The target was a MoaD family protein from Candidatus Bathyarchaeota archaeon.

Target sequence: MAKVQVKFLSGFKGAVRGRSAEISIAGGSTVEDLLKHLCDEFGEPLRSLIFKNGKSIVENLIIFVNGRNILTINGVKTVLRDGDQIILSTPVAGG

Starting nanobody, numbered sequentially along the chain: DVQLVESGGGLVQPGGSLRLSCAASESSFSSYIWAWYRQGPGEQRELVAVIDIDDDTAYADSVKGRFTISRDNAKNMVYLLMSNLRPEDTAVYYCNRVNNTPWGQGTQVTVSS

In silico complex, binder last:
Amino acid sequence: MAKVQVKFLSGFKGAVRGRSAEISIAGGSTVEDLLKHLCDEFGEPLRSLIFKNGKSIVENLIIFVNGRNILTINGVKTVLRDGDQIILSTPVAGG
Amino acid sequence: DVQLVESGGGLVQPGGSLRLSCAASESSFSSYIWAWYRQGPGEQRELVAVIDIDDDTAYADSVKGRFTISRDNAKNMVYLLMSNLRPEDTAVYYCNRVNNTPWGQGTQVTVSS
Repeated sequence: MAKVQVKFLSGFKGAVRGRSAEISIAGGSTVEDLLKHLCDEFGEPLRSLIFKNGKSIVENLIIFVNGRNILTINGVKTVLRDGDQIILSTPVAGG
Repeated sequence: DVQLVESGGGLVQPGGSLRLSCAASESSFSSYIWAWYRQGPGEQRELVAVIDIDDDTAYADSVKGRFTISRDNAKNMVYLLMSNLRPEDTAVYYCNRVNNTPWGQGTQVTVSS
């Protein structure tokens, strides 16, 4: 098992109770796996922010792993490790 | 197309402070997420601090409690206040809106006795 820390910026603050969460995930999990886990744990406001039409991850989702934009690593297939720091944001302000 | 001019770097002793500035030619400045990054010798560019459209912030663990990102929407400026600087903070510092290219030239920060 790996424990990761997820910081949610303002586009997500209505969808989770705090600004951050510690998430336990299986070893070898990817960012995509983390996103699915978060949706299962926190439910519909978060799921709609992350997935378009319940199928595909929204294109403008902003994710940093340990200060690196996942687009410069392996995208949503980026492998996560114990102690990883995740910042999750969207460029669109909530109403 | 965004033009970015970073400034405020320099040589500083350990424990010192610097304030970096970023002037952005961006018509929708307040609608973007802005960030400071740094790149040390032989390393990849890494996030230092991010400020979103509601002024919520996040920091790399290595700088938390020592650095503060802010912005001035009226002046199209992003700032990084750096306190209690350490030798490992030595890097070229860059600002940009998140997921944007191209980059500015950056500003060098060197922390050395």

Every structure and outcome here was computed, by comparing predicted interfaces, and none was measured.

The first mutant was I33M/D52L. The binder's I33, in CDR1, only grazed the target's I62, S89 and T90, while D52, in CDR2, hydrogen-bonded to the side chain and backbone of the target's loop residue S10. Per the model, the pair probably lowered affinity sharply, so the starting design remained the template for further edits. No reliable complex emerged. Leucine cannot make those hydrogen bonds, which may have mattered, though M33 could share the blame.

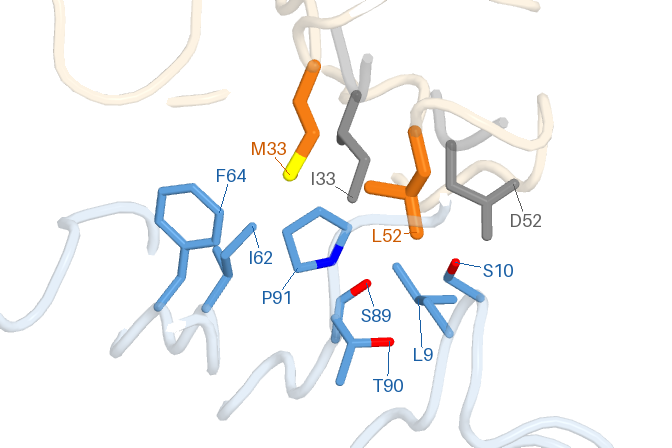
D52L and I33M near the target's L9, S10 and I62, with old side chains gray, new ones orange and target residues blue. The close-ups each come from a single predicted structure, whose polar contacts are dashed; only those that persist from model to model count as bonds in the text.

In D54E/D56N/N99S, each original residue had a polar partner on the target: D54 hydrogen-bonded to S10, D56 formed a salt bridge with R19, and N99, in CDR3, hydrogen-bonded to N69. The modeling suggested looser binding than the template's. It gave no trustworthy placement, but even these conservative edits changed reach or charge, and asparagine could not have kept the salt bridge.

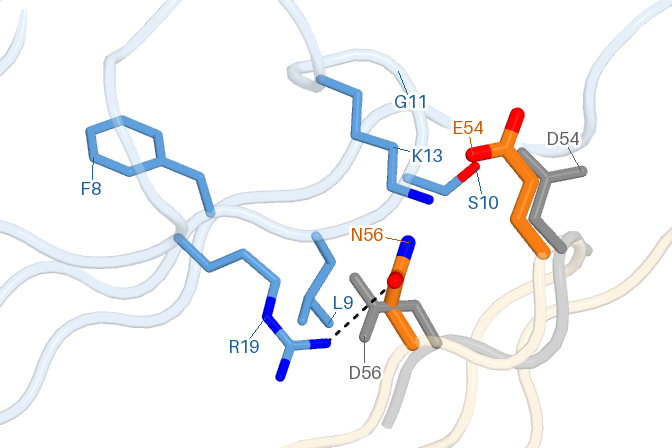
D56N and D54E beside the target's S10, K13 and R19.

Next came S31G/T57F/N99I. The binder's S31 had no consistent partner, T57 brushed the target's K7 and L9, and N99 held its bond to N69. Predicted affinity fell relative to the template. With the docking uncertain, I could not separate that bond's likely loss from the effects of a bulky phenylalanine or a more flexible CDR1.

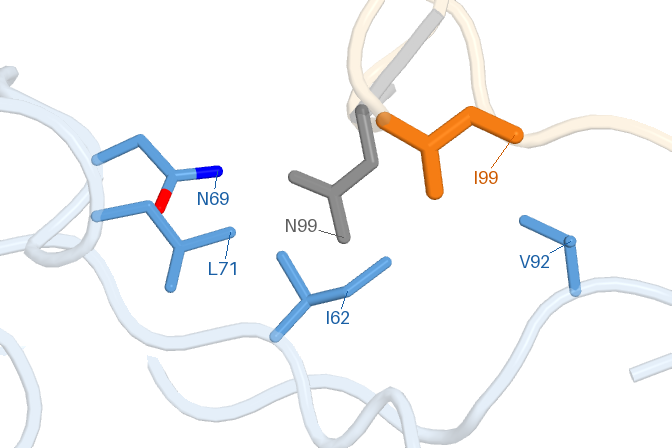
N99I with the target's I62, N69 and L71.

D52V/D56Q replaced two CDR2 aspartates, one bonded to the target's S10 and the other paired with its R19. Honestly, this mutant looked like a long step backward in the prediction. It had no dependable binding mode, plausibly because it gave up a hydrogen-bonding group and a complementary charge together.

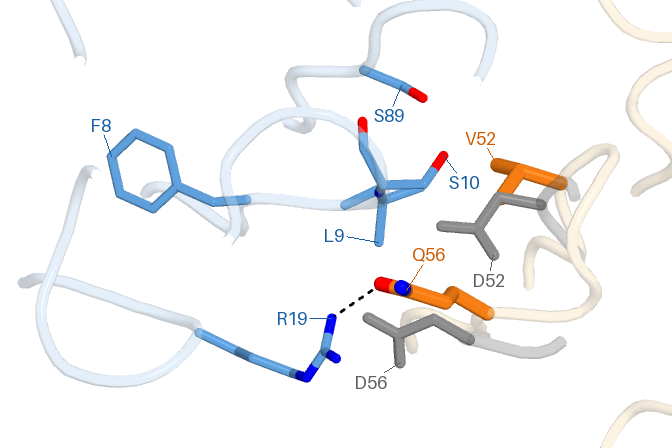
D56Q and D52V near the target's L9, S10 and R19.

D52T/I53T changed the same S10-binding aspartate along with I53, which lay against the target's A93. This variant was predicted to perform better and became the template. T52 now rested on the target's L9, T53 only skimmed A93, and the binder's D54 gained a salt bridge to K13. The bonds from position 52 to S10 were evidently dispensable. Threonine may have suited this spot by offering leucine a methyl group while staying small and partly polar.

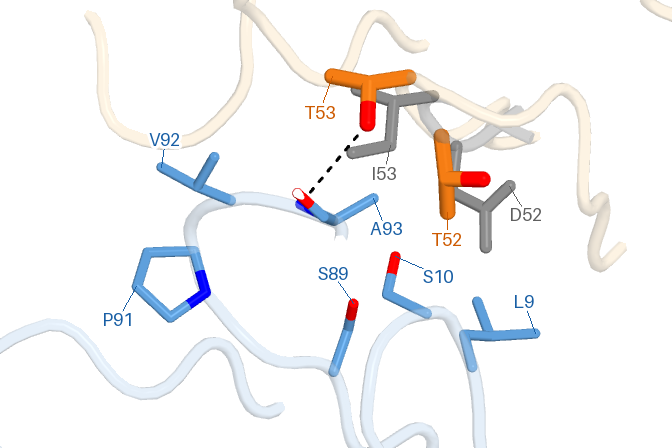
D52T and I53T with the target's L9, S10 and A93.

V50Y/A58Y put aromatic rings at two small CDR2 positions. V50 lightly touched the target's L9, and A58 sat against L9 and I87. Checked in silico, it looked like a severe downgrade. The model could not place the binder convincingly, and I suspected that two tyrosines were too much for this closely fitting patch.

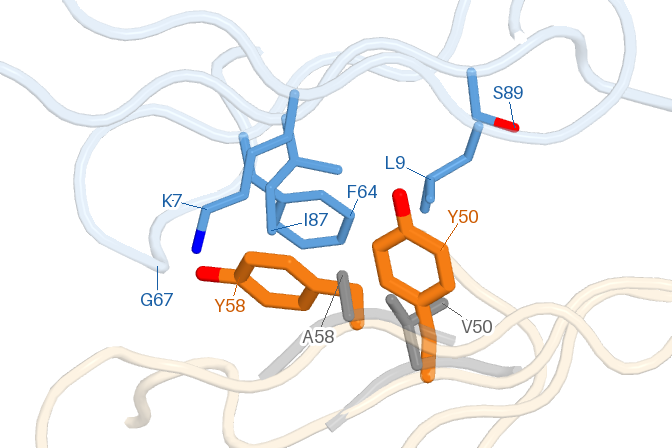
A58Y and V50Y laid onto the earlier design's pose, near the target's K7, L9 and I87.

S28A/I33D altered CDR1, where S28 had no regular contact and I33 made only glancing ones with the target's S10, I62 and S89 through P91. According to the model, affinity probably rose greatly, and both edits were carried forward. The pose shifted, with D33 hydrogen-bonding to the side chain and backbone of S10, much as D52 once had.

The binder's T53 also bonded to S10, V50 settled onto L9, and framework Q44 reached the target's helical T72. The D54–K13 and D56–R19 salt bridges and the A58–I87 contact were lost, though D56 now paired with the target's K7. Since A28 still had no steady partner, D33 was the likelier cause, although it was not tested alone.

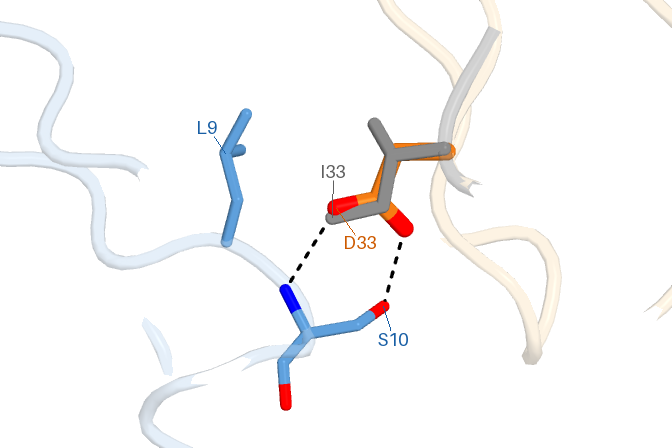
I33D beside the target's L9 and S10, with the old binder laid onto the new pose.

In V50T/T53L/D56R, the outgoing V50 contacted the target's L9, T53 bonded to S10 through both backbone and side chain, and D56 paired with K7 while lying against R19. The modeled complex suggested much looser binding. T50 only grazed L9 and I87, L53 kept just the backbone bond to S10, and R56 brought a positive charge close to R19. The binder's T57 and A58 also lost hold of K7. Charge repulsion probably compounded the loss of a hydroxyl and a hydrophobic contact.

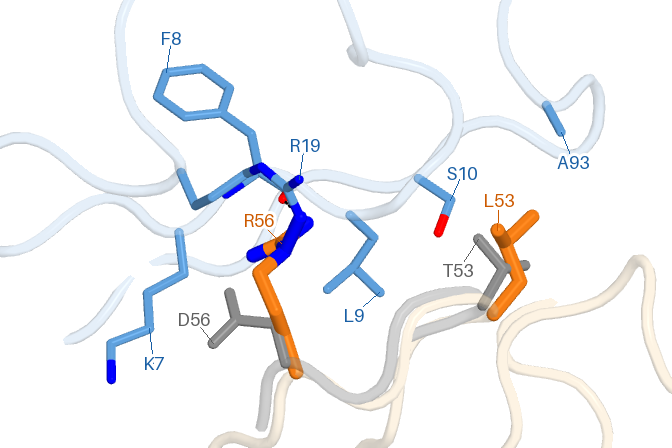
D56R and T53L with the target's K7, S10 and R19.

T57I/A58L enlarged two binder residues facing the target's strand at K7, which T57 engaged with a backbone hydrogen bond and A58 by direct contact. Computed affinity was lower than the template's. L58 still met K7 and D54 regained K13, but I57 had no steady contact, T52 left L9, and Q44 lost its bonds to the target's R68 and T72. Such scattered losses suggested that the added bulk had nudged the whole binder.

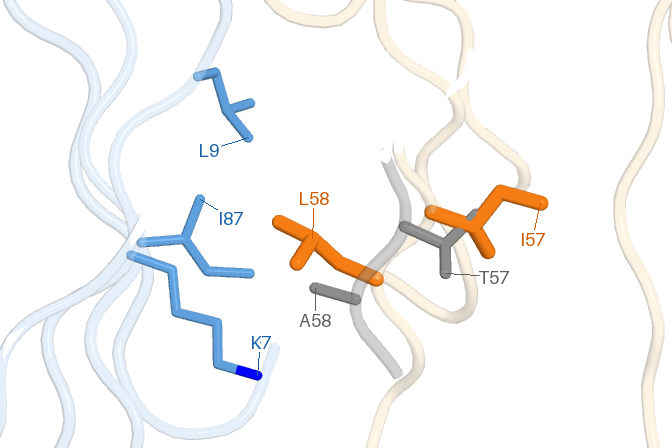
A58L and T57I near the target's K7, L9 and I87.

T52V/T53D replaced the threonines that lay against the target's L9 and bonded to its S10, respectively. In the prediction, this mutant was a major setback. V52 stayed on L9, but D53 made no lasting contact. The binder's N99 picked up a bond to S89, while framework Y37 came off F64 and Q44 off R68 and T72. I suspected D53 more, since a second carboxylate near D33 might be poorly tolerated, but the edits were not separated.

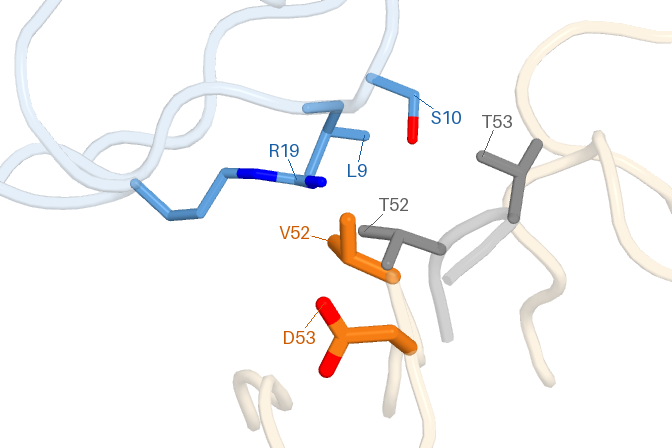
T52V and T53D beside the target's L9, S10 and R19.

V98I/N99G/N100G reworked CDR3. V98 contacted the target's L9 and F64, N99 by now leaned on I62, and N100 had no stable partner. The variant was computed to outperform the template and replaced it. I98 spanned L9, I62 and F64, G99 kept only a faint touch on I62, and G100 remained free. The binder's D56 also recovered its salt bridge to R19. One extra carbon probably filled the hydrophobic patch better, perhaps helped by the glycines' flexibility.

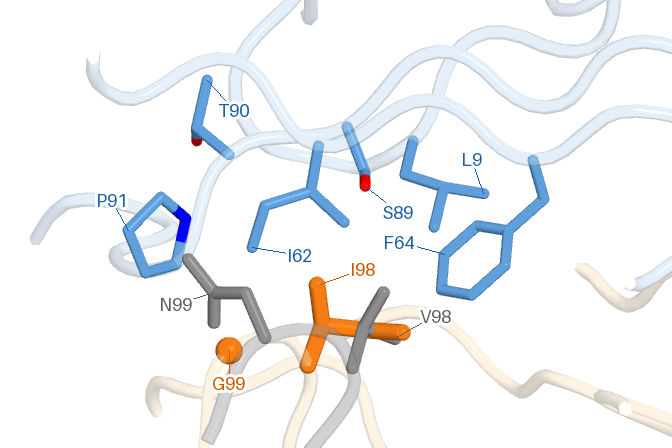
V98I and N99G with the target's L9, I62 and F64.

V50Y/Y59H changed V50, which rested on the target's L9, and Y59, which just reached its Q85. In silico, this looked like a downgrade. Y50 spread across K7, L9 and I87, and D33 gained contact with L9, while H59 had no steady partner. However, the binder's T52 lost L9, and both the D56 salt bridge and the T57 backbone bond to K7 disappeared. The ring seemed to win its contacts by displacing its neighbors.

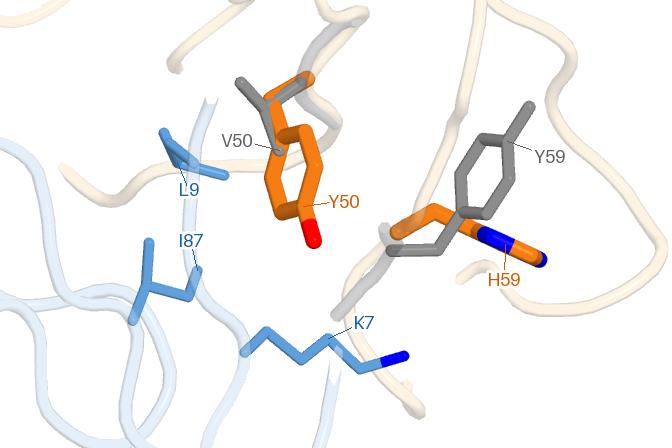
V50Y and Y59H near the target's K7, L9 and I87.

D33Y/T52D exchanged the aspartate bonded to the target's S10 for tyrosine and restored the original aspartate where T52 met L9. The model indicated a probable steep fall in affinity. Y33 lay across the target's L9, T90, V92 and A93 and bonded to G11 and T90, while D52 took over S10. The binder's T53 moved to A93 and Y59 bonded to Q85, but the T53–S10 bonds and a D54–R19 salt bridge were lost. S10 was apparently better served by D33 and T53 together, despite the tyrosine's many contacts.

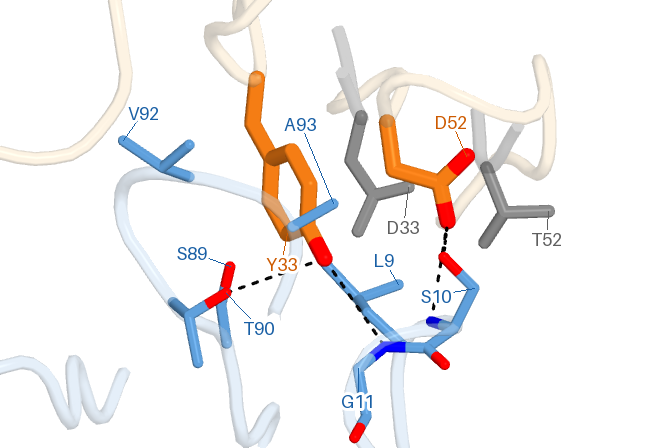
D33Y and T52D with the target's S10, G11, T90 and V92.

D33T/D56Y removed two binder carboxylates, one bonded to the target's S10 and the other bridging its K7 and R19. The modeling pointed to far looser binding. No credible complex formed, which would fit the loss of two polar anchors that neutral hydroxyls could not replace.

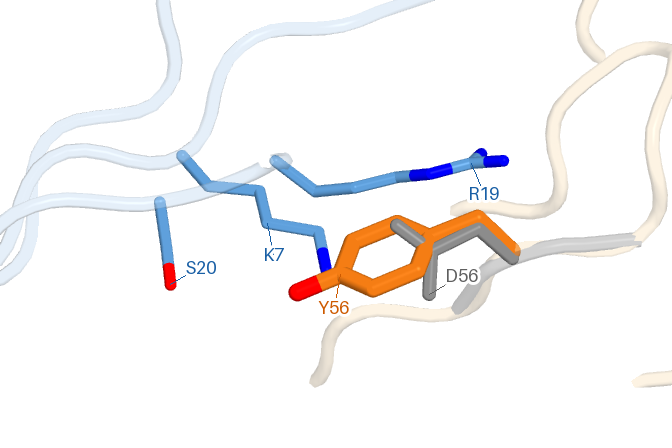
D56Y laid onto the earlier design's pose, beside the target's K7, R19 and S20.

With I98Y/G99L, CDR3 grew where I98 covered the target's L9, I62 and F64 and G99 scarcely reached I62. Predicted affinity dropped far below the template's. The binder's position was unresolved, so crowding was only my guess, though the patch had accommodated the smaller valine and isoleucine.

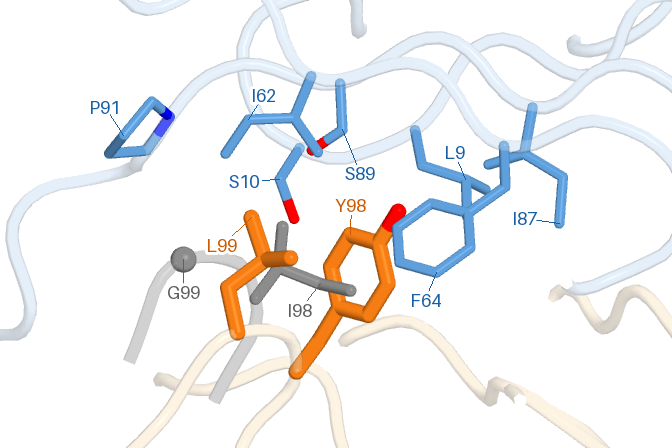
I98Y and G99L near the target's L9, I62 and F64.

T53K/D56E/Y59L changed the threonine bonded to the target's S10, the aspartate bridging K7 and R19, and the tyrosine grazing Q85. As modeled, this mutant was a large step backward. K53 touched S10 without hydrogen bonds, E56 kept R19 but lost K7, and L59 still only brushed Q85. The binder's T52, T57 and I98 also lost L9, K7 and F64, respectively. Charge alone seemed insufficient at position 56, though lysine near the target's basic residues may have hurt too.

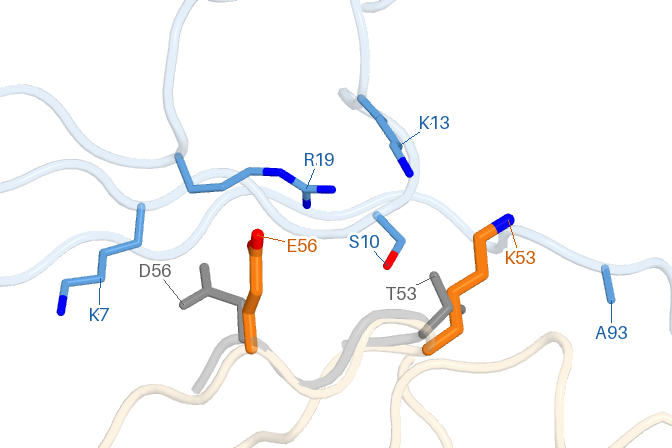
D56E and T53K with the target's K7, S10, K13 and R19.

The best design overall carried S28A/I33D/D52T/I53T/V98I/N99G/N100G. It had a confidently modeled interface and was predicted to bind far better than the start.

Final sequence: DVQLVESGGGLVQPGGSLRLSCAASESAFSSYDWAWYRQGPGEQRELVAVITTDDDTAYADSVKGRFTISRDNAKNMVYLLMSNLRPEDTAVYYCNRIGGTPWGQGTQVTVSS

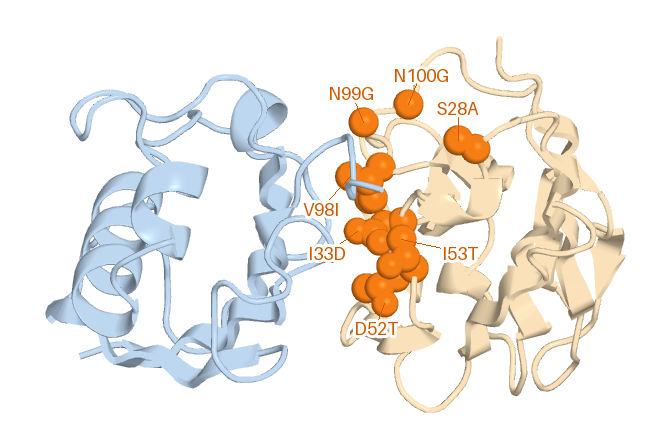
The whole final complex, with the target pale blue, the binder pale orange and side chains that differ from the start as orange spheres.

The predictions favored a binder that met the target's S10 with short hydrogen-bonding side chains, aspartate at 33 and threonine at 53. They also favored aspartates at binder positions 54 and 56, facing the target's basic K7, K13 and R19. Every mutant that replaced D56 did worse, even with glutamate, although each carried other edits.

The target's hydrophobic L9, I62 and F64 were best covered by compact, branched residues, V50, T52 and I98, with glycines following in CDR3. The binder's T57 backbone and small A58 fitted against K7. Unedited residues completed the modeled interface, with binder Y32 on the target's V92, Y37 and L47 on F64, L47 also on G67 and I87, Q44 bonded to R68 and T72, and D61 bonded to Q85.

The predictions argued against tyrosine at binder positions 33, 50, 56, 58 or 98, added bulk at 57 and 58, and positive charge at 53 or 56. They consistently preferred keeping the bonds to S10 and K7 over gaining surface with a larger side chain.